# Mutating an antibody Fv against a helix-turn-helix regulator

Our target is a helix-turn-helix transcriptional regulator from Nocardiaceae, or possibly one domain of it: MATRTKKNRPPTRRKEVWMRVKDGGQIRRWRKQKHFSQRELAYLVRRTQSTIYLIETGKLTSITEDLGVAIAARLDVPWEDLFDAHEVEFMPAVAHAARSKSQPISA

Our starting antibody Fv is: VH: EVQLVESGGGLVQPGGSLRLSCAASGFTISYDQMHWVRQAPGKGLEWVAGIDIVIGRTYYADSVKGRFTISADTSKNTAYLQMNSLRAEDTAVYYCARDEYSGAYAFDYWGQGTLVTVSS VL: DIQMTQSPSSLSASVGDRVTITCRASQFVYSLFLAWYQQKPGKAPKLLIYGASSLQSGVPSRFSGSGSGTDFTLTISSLQPEDFATYYCQQLAKTPYTFGQGTKVEIK

Predicted complex (target, then binder):
Amino acid sequence: MATRTKKNRPPTRRKEVWMRVKDGGQIRRWRKQKHFSQRELAYLVRRTQSTIYLIETGKLTSITEDLGVAIAARLDVPWEDLFDAHEVEFMPAVAHAARSKSQPISA
Amino acid sequence: EVQLVESGGGLVQPGGSLRLSCAASGFTISYDQMHWVRQAPGKGLEWVAGIDIVIGRTYYADSVKGRFTISADTSKNTAYLQMNSLRAEDTAVYYCARDEYSGAYAFDYWGQGTLVTVSS
Amino acid sequence: DIQMTQSPSSLSASVGDRVTITCRASQFVYSLFLAWYQQKPGKAPKLLIYGASSLQSGVPSRFSGSGSGTDFTLTISSLQPEDFATYYCQQLAKTPYTFGQGTKVEIK
Repeated sequence: MATRTKKNRPPTRRKEVWMRVKDGGQIRRWRKQKHFSQRELAYLVRRTQSTIYLIETGKLTSITEDLGVAIAARLDVPWEDLFDAHEVEFMPAVAHAARSKSQPISA
Repeated sequence: EVQLVESGGGLVQPGGSLRLSCAASGFTISYDQMHWVRQAPGKGLEWVAGIDIVIGRTYYADSVKGRFTISADTSKNTAYLQMNSLRAEDTAVYYCARDEYSGAYAFDYWGQGTLVTVSS
Repeated sequence: DIQMTQSPSSLSASVGDRVTITCRASQFVYSLFLAWYQQKPGKAPKLLIYGASSLQSGVPSRFSGSGSGTDFTLTISSLQPEDFATYYCQQLAKTPYTFGQGTKVEIK
């Protein structure tokens, strides 16, 4: 039988919250007001400098909730000022398009 | 395996000084946040100080600002807490703890603690 | 500063009981920055829960965490003799990274 074993659990149990960057220039402005370099902010939110660069220049606009709230917390601004959040049902096309993560720093 | 070992505790008179050490093994501290947490006898946990080693930023509880200095020597894989102008209320077990850079925001490893007693 | 207030300060329960400990923050704390620790007498604290609800590796599944904003809960679904300890919440959103005052759990 070539039929795969299917998951018995409903797809809606895999709800993920994603955040859309409203304006990367605003994030740059707040970072500079805190006197953080891109590298320092990246370290504080556990991502790479290139991730912060891509967010600030508008080249990365869909990020995880954890990254969004970490940025908001380290910049000391309400997350609602920087991001729009929405729940997303797990779907292959959405998951593939939205899945982008910084590299961890190795020890 | 990850280990943190504190040393340098002891008995000291009020106004005195001590330097605590936190020697790390099983990981390199250069990317992590390192913290000191103290616990007075019979009391709860109090965060004292932290250091972001990569960016060189230090943070202190108000109760110790100006008296305590956290630092790290990455060549010795060791964090330090220099404690000056000690007071009776500084008497506690002092723990060091790691907040791993690539992990969650939490203290995932703790040392065994070292006792500091400030008494006449 | 963000104050963390735990309730109750102490409790006694029997093996097999469901135990619930609450932690209230004086201001909003993102769940990402909420951790729970267990401390047994004479020992260092041990991480149980991070991100308010995520179980640390090696921690028994009878421990769980929930809550968001200002109200967080640690639950032990079926208390075991080895769960005799004091439990602490901590916020890591904003320095000082304050702990709750602790909840001592005693086994009858």

Let's look at the site, which is largely helical. VH faces the stretch around Glu40, Tyr43, Leu44 and Arg46. VL covers a nonpolar patch formed by Val69, Ala70, Ala73 and Trp79, with Arg74 and Asp76 alongside. Binder residues carry a VH or VL label, unlabelled residues belong to the target, and numbering runs sequentially along each chain.

The structures and outcomes are all predictions, with no measurements behind them. We compare each candidate with the baseline, the best design so far.

1. We begin with VL A93Q, where the alanine hydrogen-bonds to Arg74 through its backbone. At a quick pass, the prediction is that it helps binding. The glutamine keeps the same bond, so the contacts don't explain the gain. This becomes our baseline.

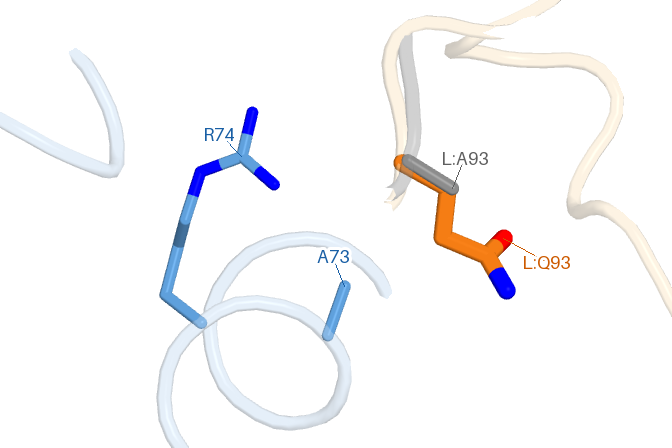
VL A93Q beside Ala73 and Arg74, with the old side chain gray, the new one orange and the target's residues blue. The close-ups each come from a single predicted structure, whose polar contacts are dashed; the discussion ignores those that don't recur across predictions.

2. Next is VL Y30M. The tyrosine lies against Val69, Ala73 and Trp79, and hydrogen-bonds to the Trp79 backbone. The model expects binding to fall sharply. Methionine still reaches Val69 and Trp79, but loses Ala73 and the hydrogen bond. This patch probably suits a broad ring with a polar tip, so we keep the tyrosine.

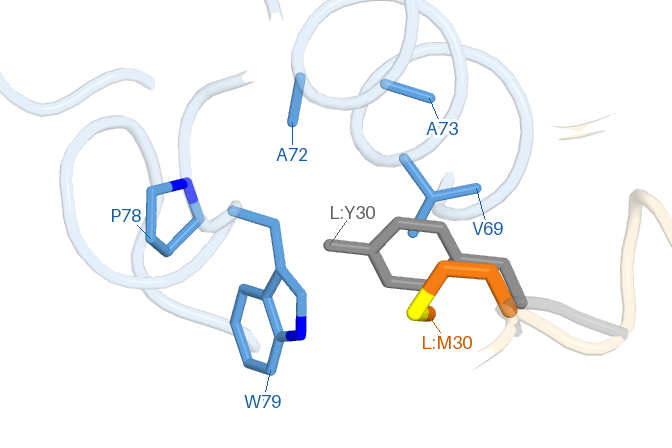
VL Y30M with Val69, Ala73 and Trp79.

3. Now take VH V54Y + VH A104P. The valine touches Tyr43, and the alanine's backbone bonds to Arg46. Introduce the pair and you get a predicted improvement in binding. VH Tyr54 spans Tyr43 and Arg39, adding a backbone bond to the latter, while VH Pro104 keeps the Arg46 bond. Nearby, VH Tyr101 trades its Arg47 bond for one to Arg46. Wider coverage or a stiffer loop could be responsible, and both mutations go forward.

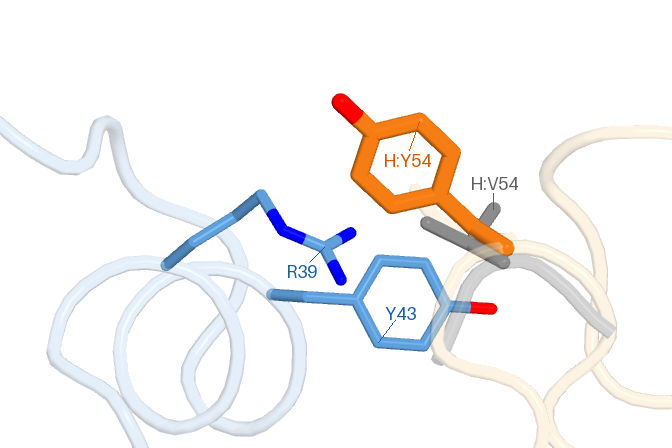
VH V54Y with Arg39 and Tyr43.

4. VH Y101F removes the hydroxyl from a residue that rests on Tyr43 and bonds to Arg46 through its backbone. In the model, this seems binding-neutral. Phenylalanine loses that bond but lies against both Tyr43 and Arg46, suggesting that the hydroxyl is dispensable. The baseline stays.

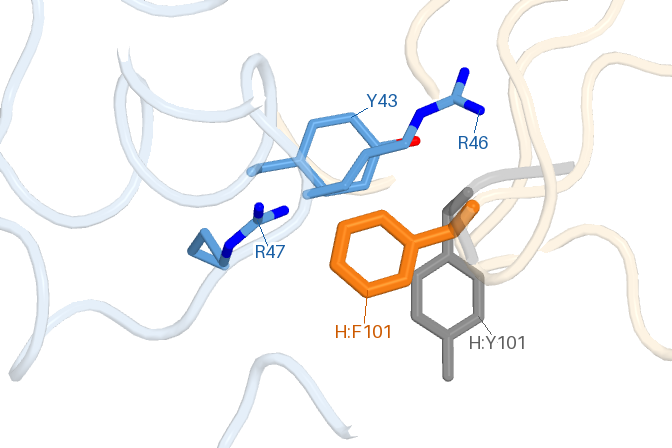
VH Y101F with Tyr43, Arg46 and Arg47.

5. Consider VH P104I + VL L32I + VL F33L. The proline's backbone bonds to Arg46; the leucine covers Asp66, Val69 and Ala70; the phenylalanine covers Ala70, Ala73 and Arg74. Binding is expected to drop steeply. Both isoleucines preserve their predecessors' contacts, but VL Leu33 loses Ala70 and only grazes the rest. The missing ring is a plausible cause, although VH hydrogen bonds also rearrange around Arg46. We keep none of these.

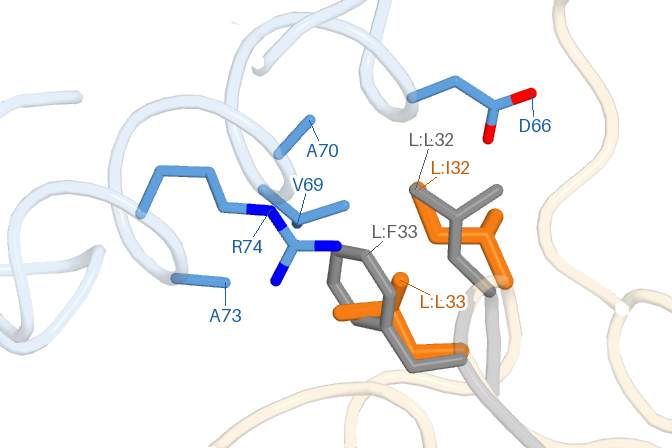
VL L32I + VL F33L with Asp66, Val69, Ala70, Ala73 and Arg74.

6. With VH E100L, we replace a glutamate whose backbone bonds to Arg46. Make this change and you get no real shift in predicted binding. Leucine offers the same backbone bond, which may be why the charge matters little. The baseline is unchanged.

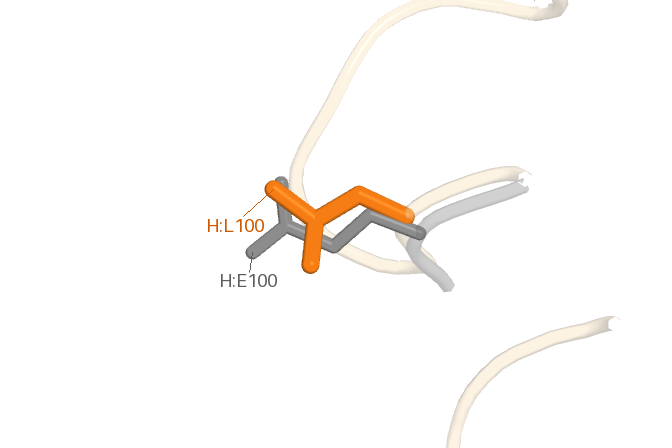
A close view of VH E100L.

7. Our next candidate is VH Q33Y + VL L32Y. The glutamine touches Tyr43, and the leucine sits over Asp66, Val69 and Ala70. The computed verdict is that this hurts binding badly. VH Tyr33 adds Arg46 contact and a bond to the Tyr43 backbone, while VL Tyr32 bonds to Glu65 but leaves Ala70. Several existing VH hydrogen bonds disappear, so the larger rings may disturb their neighbours. We drop both.

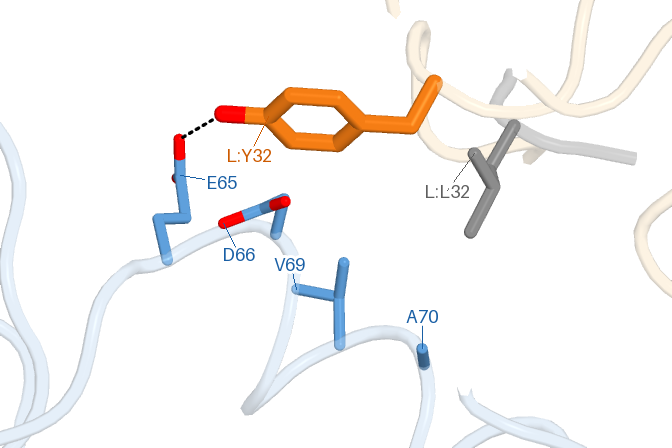
VL L32Y with Glu65, Asp66, Val69 and Ala70.

8. Now for VH D52A + VH Y59W + VH Y101W. The aspartate touches Tyr43, VH Tyr59 just brushes Leu44, and VH Tyr101 meets Tyr43 and Arg46. The model expects binding to rise. VH Ala52 retains Tyr43, and VH Trp59 settles against Leu44. VH Trp101 spreads across Tyr43, Arg46 and Arg47 and bonds to the Tyr43 backbone. Broad indole rings suit both nonpolar surfaces and arginines, which may explain the gain, though no mutation is isolated. All three enter the baseline.

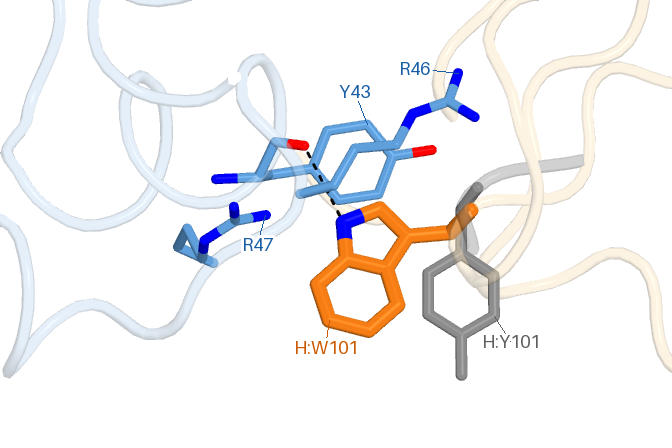
VH Y101W with Tyr43, Arg46 and Arg47.

9. VL S31N changes a serine with no lasting target contact. Put it in and modelled binding stays about level. Asparagine finds no steady partner either, which probably explains the indifference. We keep the serine.

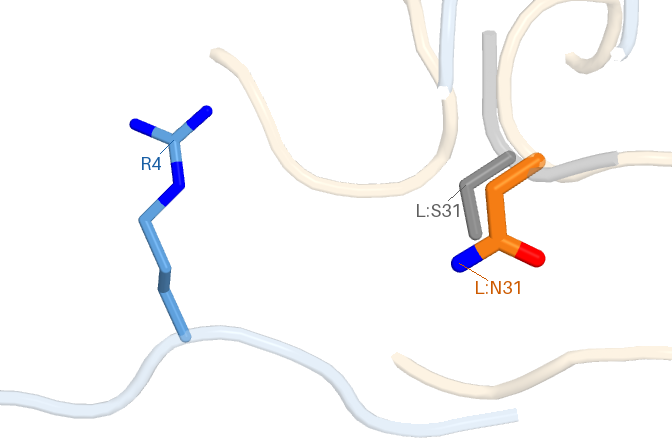
VL S31N with the target's Arg4.

10. Take VH Y31G + VL F33G. The tyrosine's backbone bonds to Tyr43, and the phenylalanine covers Ala70, Ala73 and Arg74. In the prediction, the pair seems to hurt binding greatly. VH Gly31 keeps its bond, but VL Gly33 has no steady contact, and other interactions go too, including the VL Leu92 bond to Arg74. The uncovered patch is the likelier cause, though glycine could loosen either loop. The baseline stands.

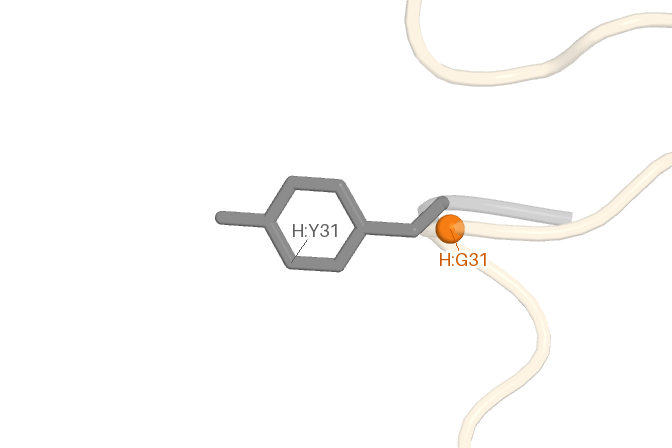
A close view of VH Y31G.

11. VL S31D puts a negative charge in place of the serine that has no steady partner. The model expects binding to hold. Aspartate also makes no lasting contact, so its charge presumably faces solvent. We don't carry it forward.

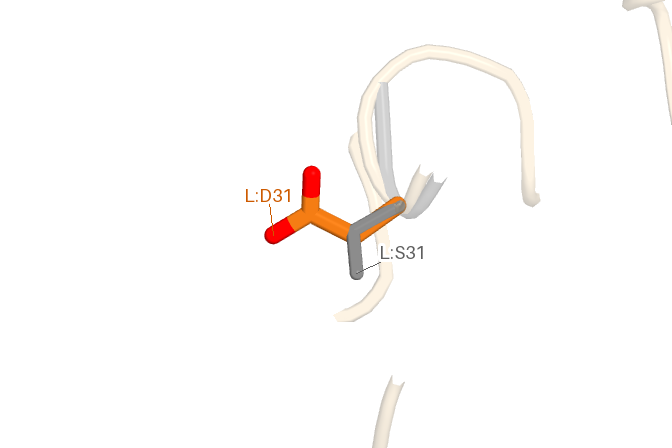
VL S31D, with the old binder superimposed on the new pose.

12. Next comes VH Y105N + VL S31P. The tyrosine lies along Arg46 and bonds to the Val45 backbone, while the serine remains unengaged. Introduce these and you get essentially the same predicted binding. VH Asn105 hydrogen-bonds to Arg46, perhaps making up for the tyrosine's lost contacts, and the proline finds no steady partner. We stay with the baseline.

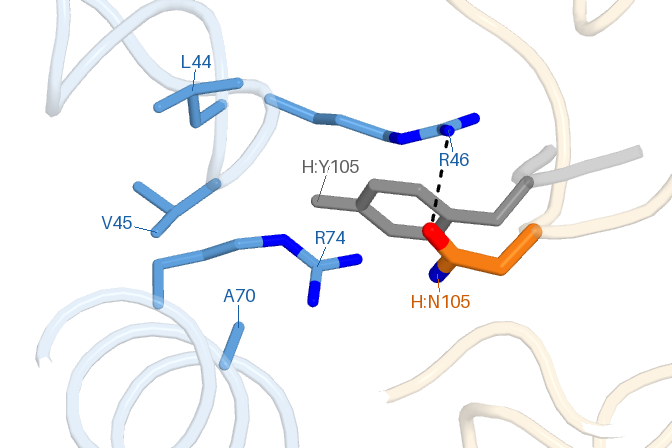
VH Y105N with Leu44, Val45, Arg46, Ala70 and Arg74.

13. Here is VH R57I + VH D99I + VL Y97S. The arginine forms a salt bridge with Glu40, touches Phe36 and bonds to the His35 backbone. The aspartate pairs with Arg46, and the tyrosine skims Arg74. As modelled, the set seems to hurt binding. VH Ile57 retains only contact with Glu40, VH Ile99 hardly reaches Arg46, and VL Ser97 has no steady contact. Losing the salt bridges is a likely cost, but we can't apportion it. We set this candidate aside.

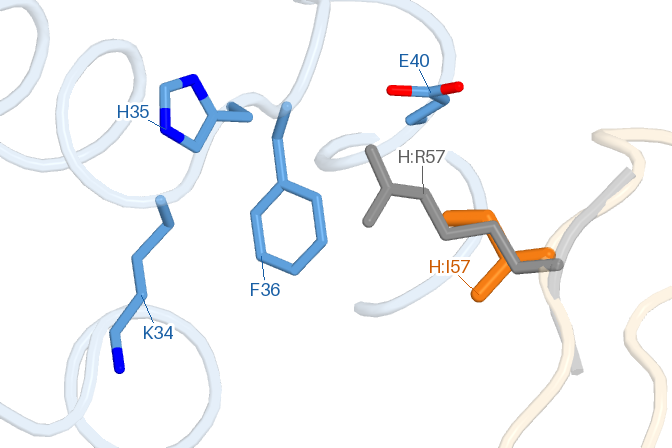
VH R57I with Lys34, His35, Phe36 and Glu40.

14. In VH Y31D + VL F28I, the tyrosine's backbone bonds to Tyr43, and the phenylalanine has no stable contact. Binding is expected to hold steady. Aspartate preserves the bond, isoleucine stays unengaged, and VL Gln93 picks up Ala73. Neither ring appears essential, and the baseline remains.

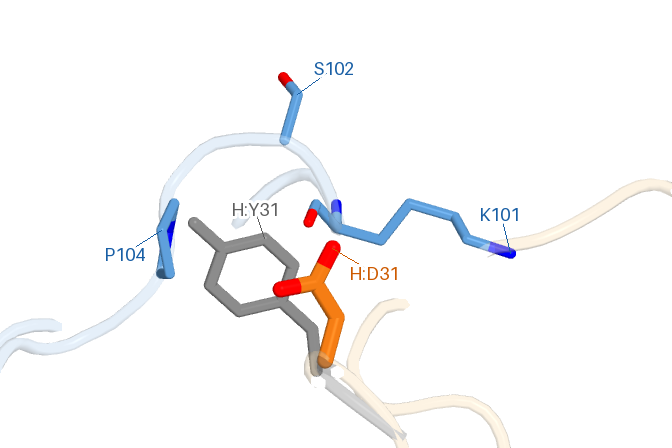
VH Y31D near the target's Lys101, Ser102 and Pro104, with the old binder superimposed on the new pose.

15. Now consider VH W101F + VL S31N + VL F33V. The tryptophan spans Tyr43, Arg46 and Arg47, the serine is free, and the phenylalanine covers Ala70, Ala73 and Arg74. Make these changes and you get a decline in predicted binding. The pose shifts, VH Phe101 loses Arg47 and the Tyr43 bond, and VL Val33 merely grazes Arg74. VL S31N was neutral alone, so suspicion falls on either or both of the shrunken side chains. Nothing goes forward.

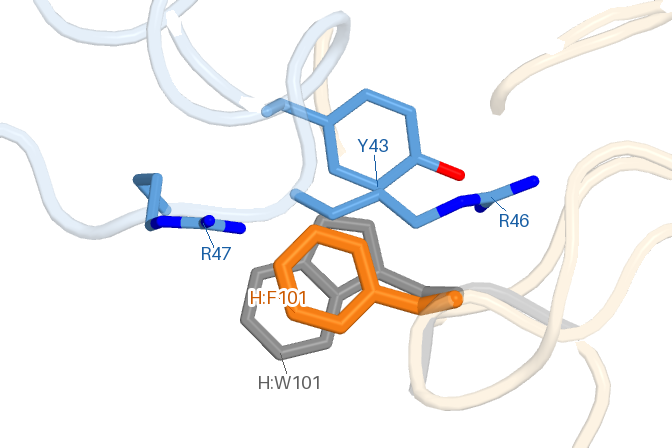
VH W101F with Tyr43, Arg46 and Arg47.

16. VH Y31I replaces the tyrosine whose backbone bonds to Tyr43. The quick reading of the prediction is binding-neutral. Isoleucine keeps the bond, as glycine and aspartate did, so this position seems to work mainly through its backbone. We retain the baseline.

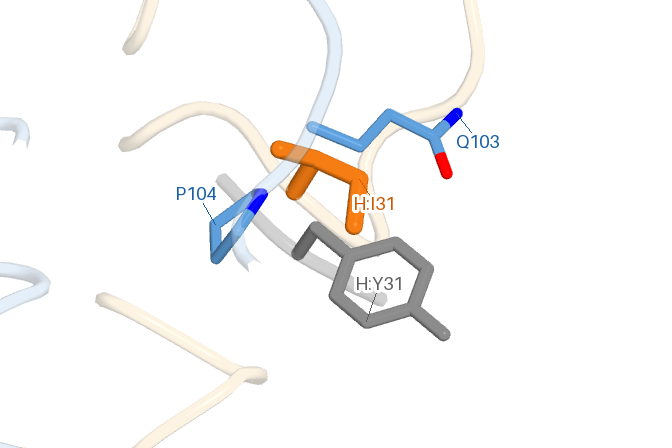
VH Y31I near the target's Gln103 and Pro104.

17. Take VH R57W + VL L32M. The arginine engages His35, Phe36 and Glu40, and the leucine covers Asp66, Val69 and Ala70. The model expects binding to stay where it is. Tryptophan hydrogen-bonds to Glu40 and touches Phe36 and Leu44, while methionine keeps the leucine's contacts. Meanwhile VH Ile55 and VH Trp59 lose Leu44, and VL Phe33 loses Ala70. Gains and losses may cancel, and we adopt neither mutation.

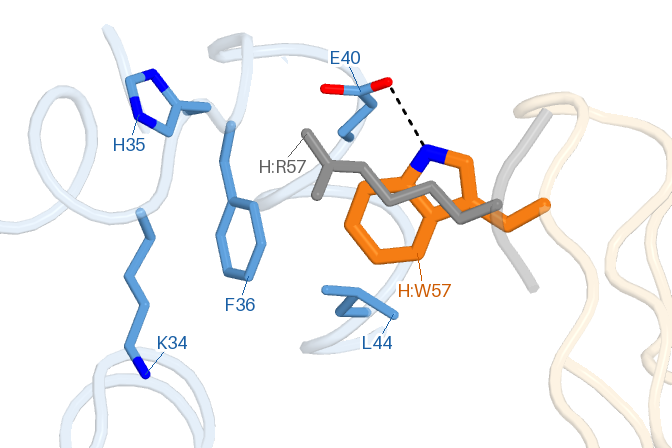
VH R57W with His35, Phe36, Glu40 and Leu44.

18. We turn to VH Q33E + VH W59Y + VL Q93V. VH Gln33 touches Tyr43, the tryptophan rests on Leu44, and the VL Gln93 backbone bonds to Arg74. Introduce the set and computed binding shows no clear shift. Glutamate and valine preserve the old contacts, while tyrosine only brushes Leu44. That hints that VH Trp59 is dispensable, unless the other mutations compensate. The baseline stays.

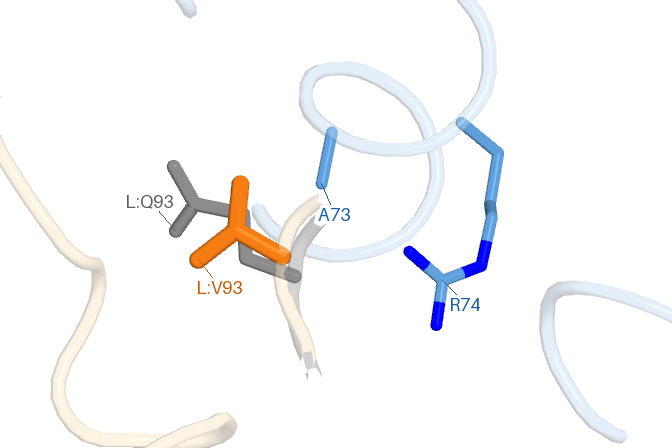
VL Q93V with Ala73 and Arg74.

The best design overall is therefore candidate 8, carrying VH D52A + VH V54Y + VH Y59W + VH Y101W + VH A104P + VL A93Q. It is predicted to bind far better than the start, and its interface is modelled with confidence.

Its sequence is: VH: EVQLVESGGGLVQPGGSLRLSCAASGFTISYDQMHWVRQAPGKGLEWVAGIAIYIGRTWYADSVKGRFTISADTSKNTAYLQMNSLRAEDTAVYYCARDEWSGPYAFDYWGQGTLVTVSS VL: DIQMTQSPSSLSASVGDRVTITCRASQFVYSLFLAWYQQKPGKAPKLLIYGASSLQSGVPSRFSGSGSGTDFTLTISSLQPEDFATYYCQQLQKTPYTFGQGTKVEIK

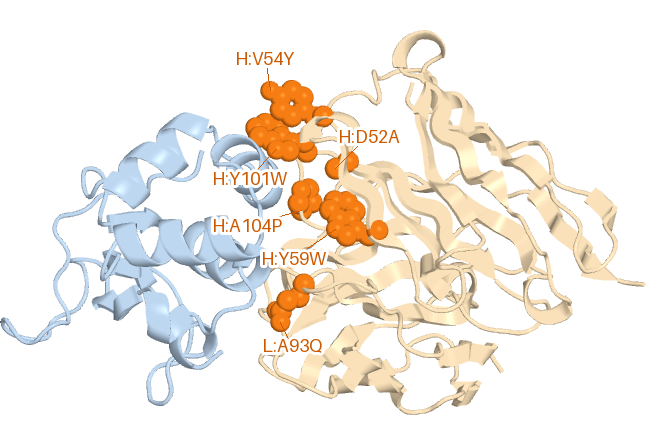
The whole final complex, with the target pale blue, the binder pale orange and the side chains that differ from the start as orange spheres.

So what does this target want? Around Arg39, Tyr43 and Arg46, the predictions favor broad aromatics at VH 54 and VH 101, accompanied by VH Ala52 and VH Pro104, though these arrived in groups and share the credit. They also favor partners for the target's charges: VH Asp99 for Arg46, and a hydrogen-bond donor, arginine or perhaps tryptophan, at VH 57 for Glu40.

Over the patch from Val69 to Trp79, the predictions favor tyrosine at VL 30, a medium-sized nonpolar side chain at VL 32, and phenylalanine at VL 33. Glutamine is preferred to alanine at VL 93, for reasons the contacts leave open. There is more freedom at VH 31 and VH 100, which engage through their backbones, and at VL 31, which has no steady partner.

The clearest thing to avoid is trading VL Tyr30 for methionine. On the evidence of combined mutations, the predictions also argue against shrinking VL Phe33, putting tyrosines at both VH 33 and VL 32, or replacing both VH salt-bridge partners with aliphatic side chains.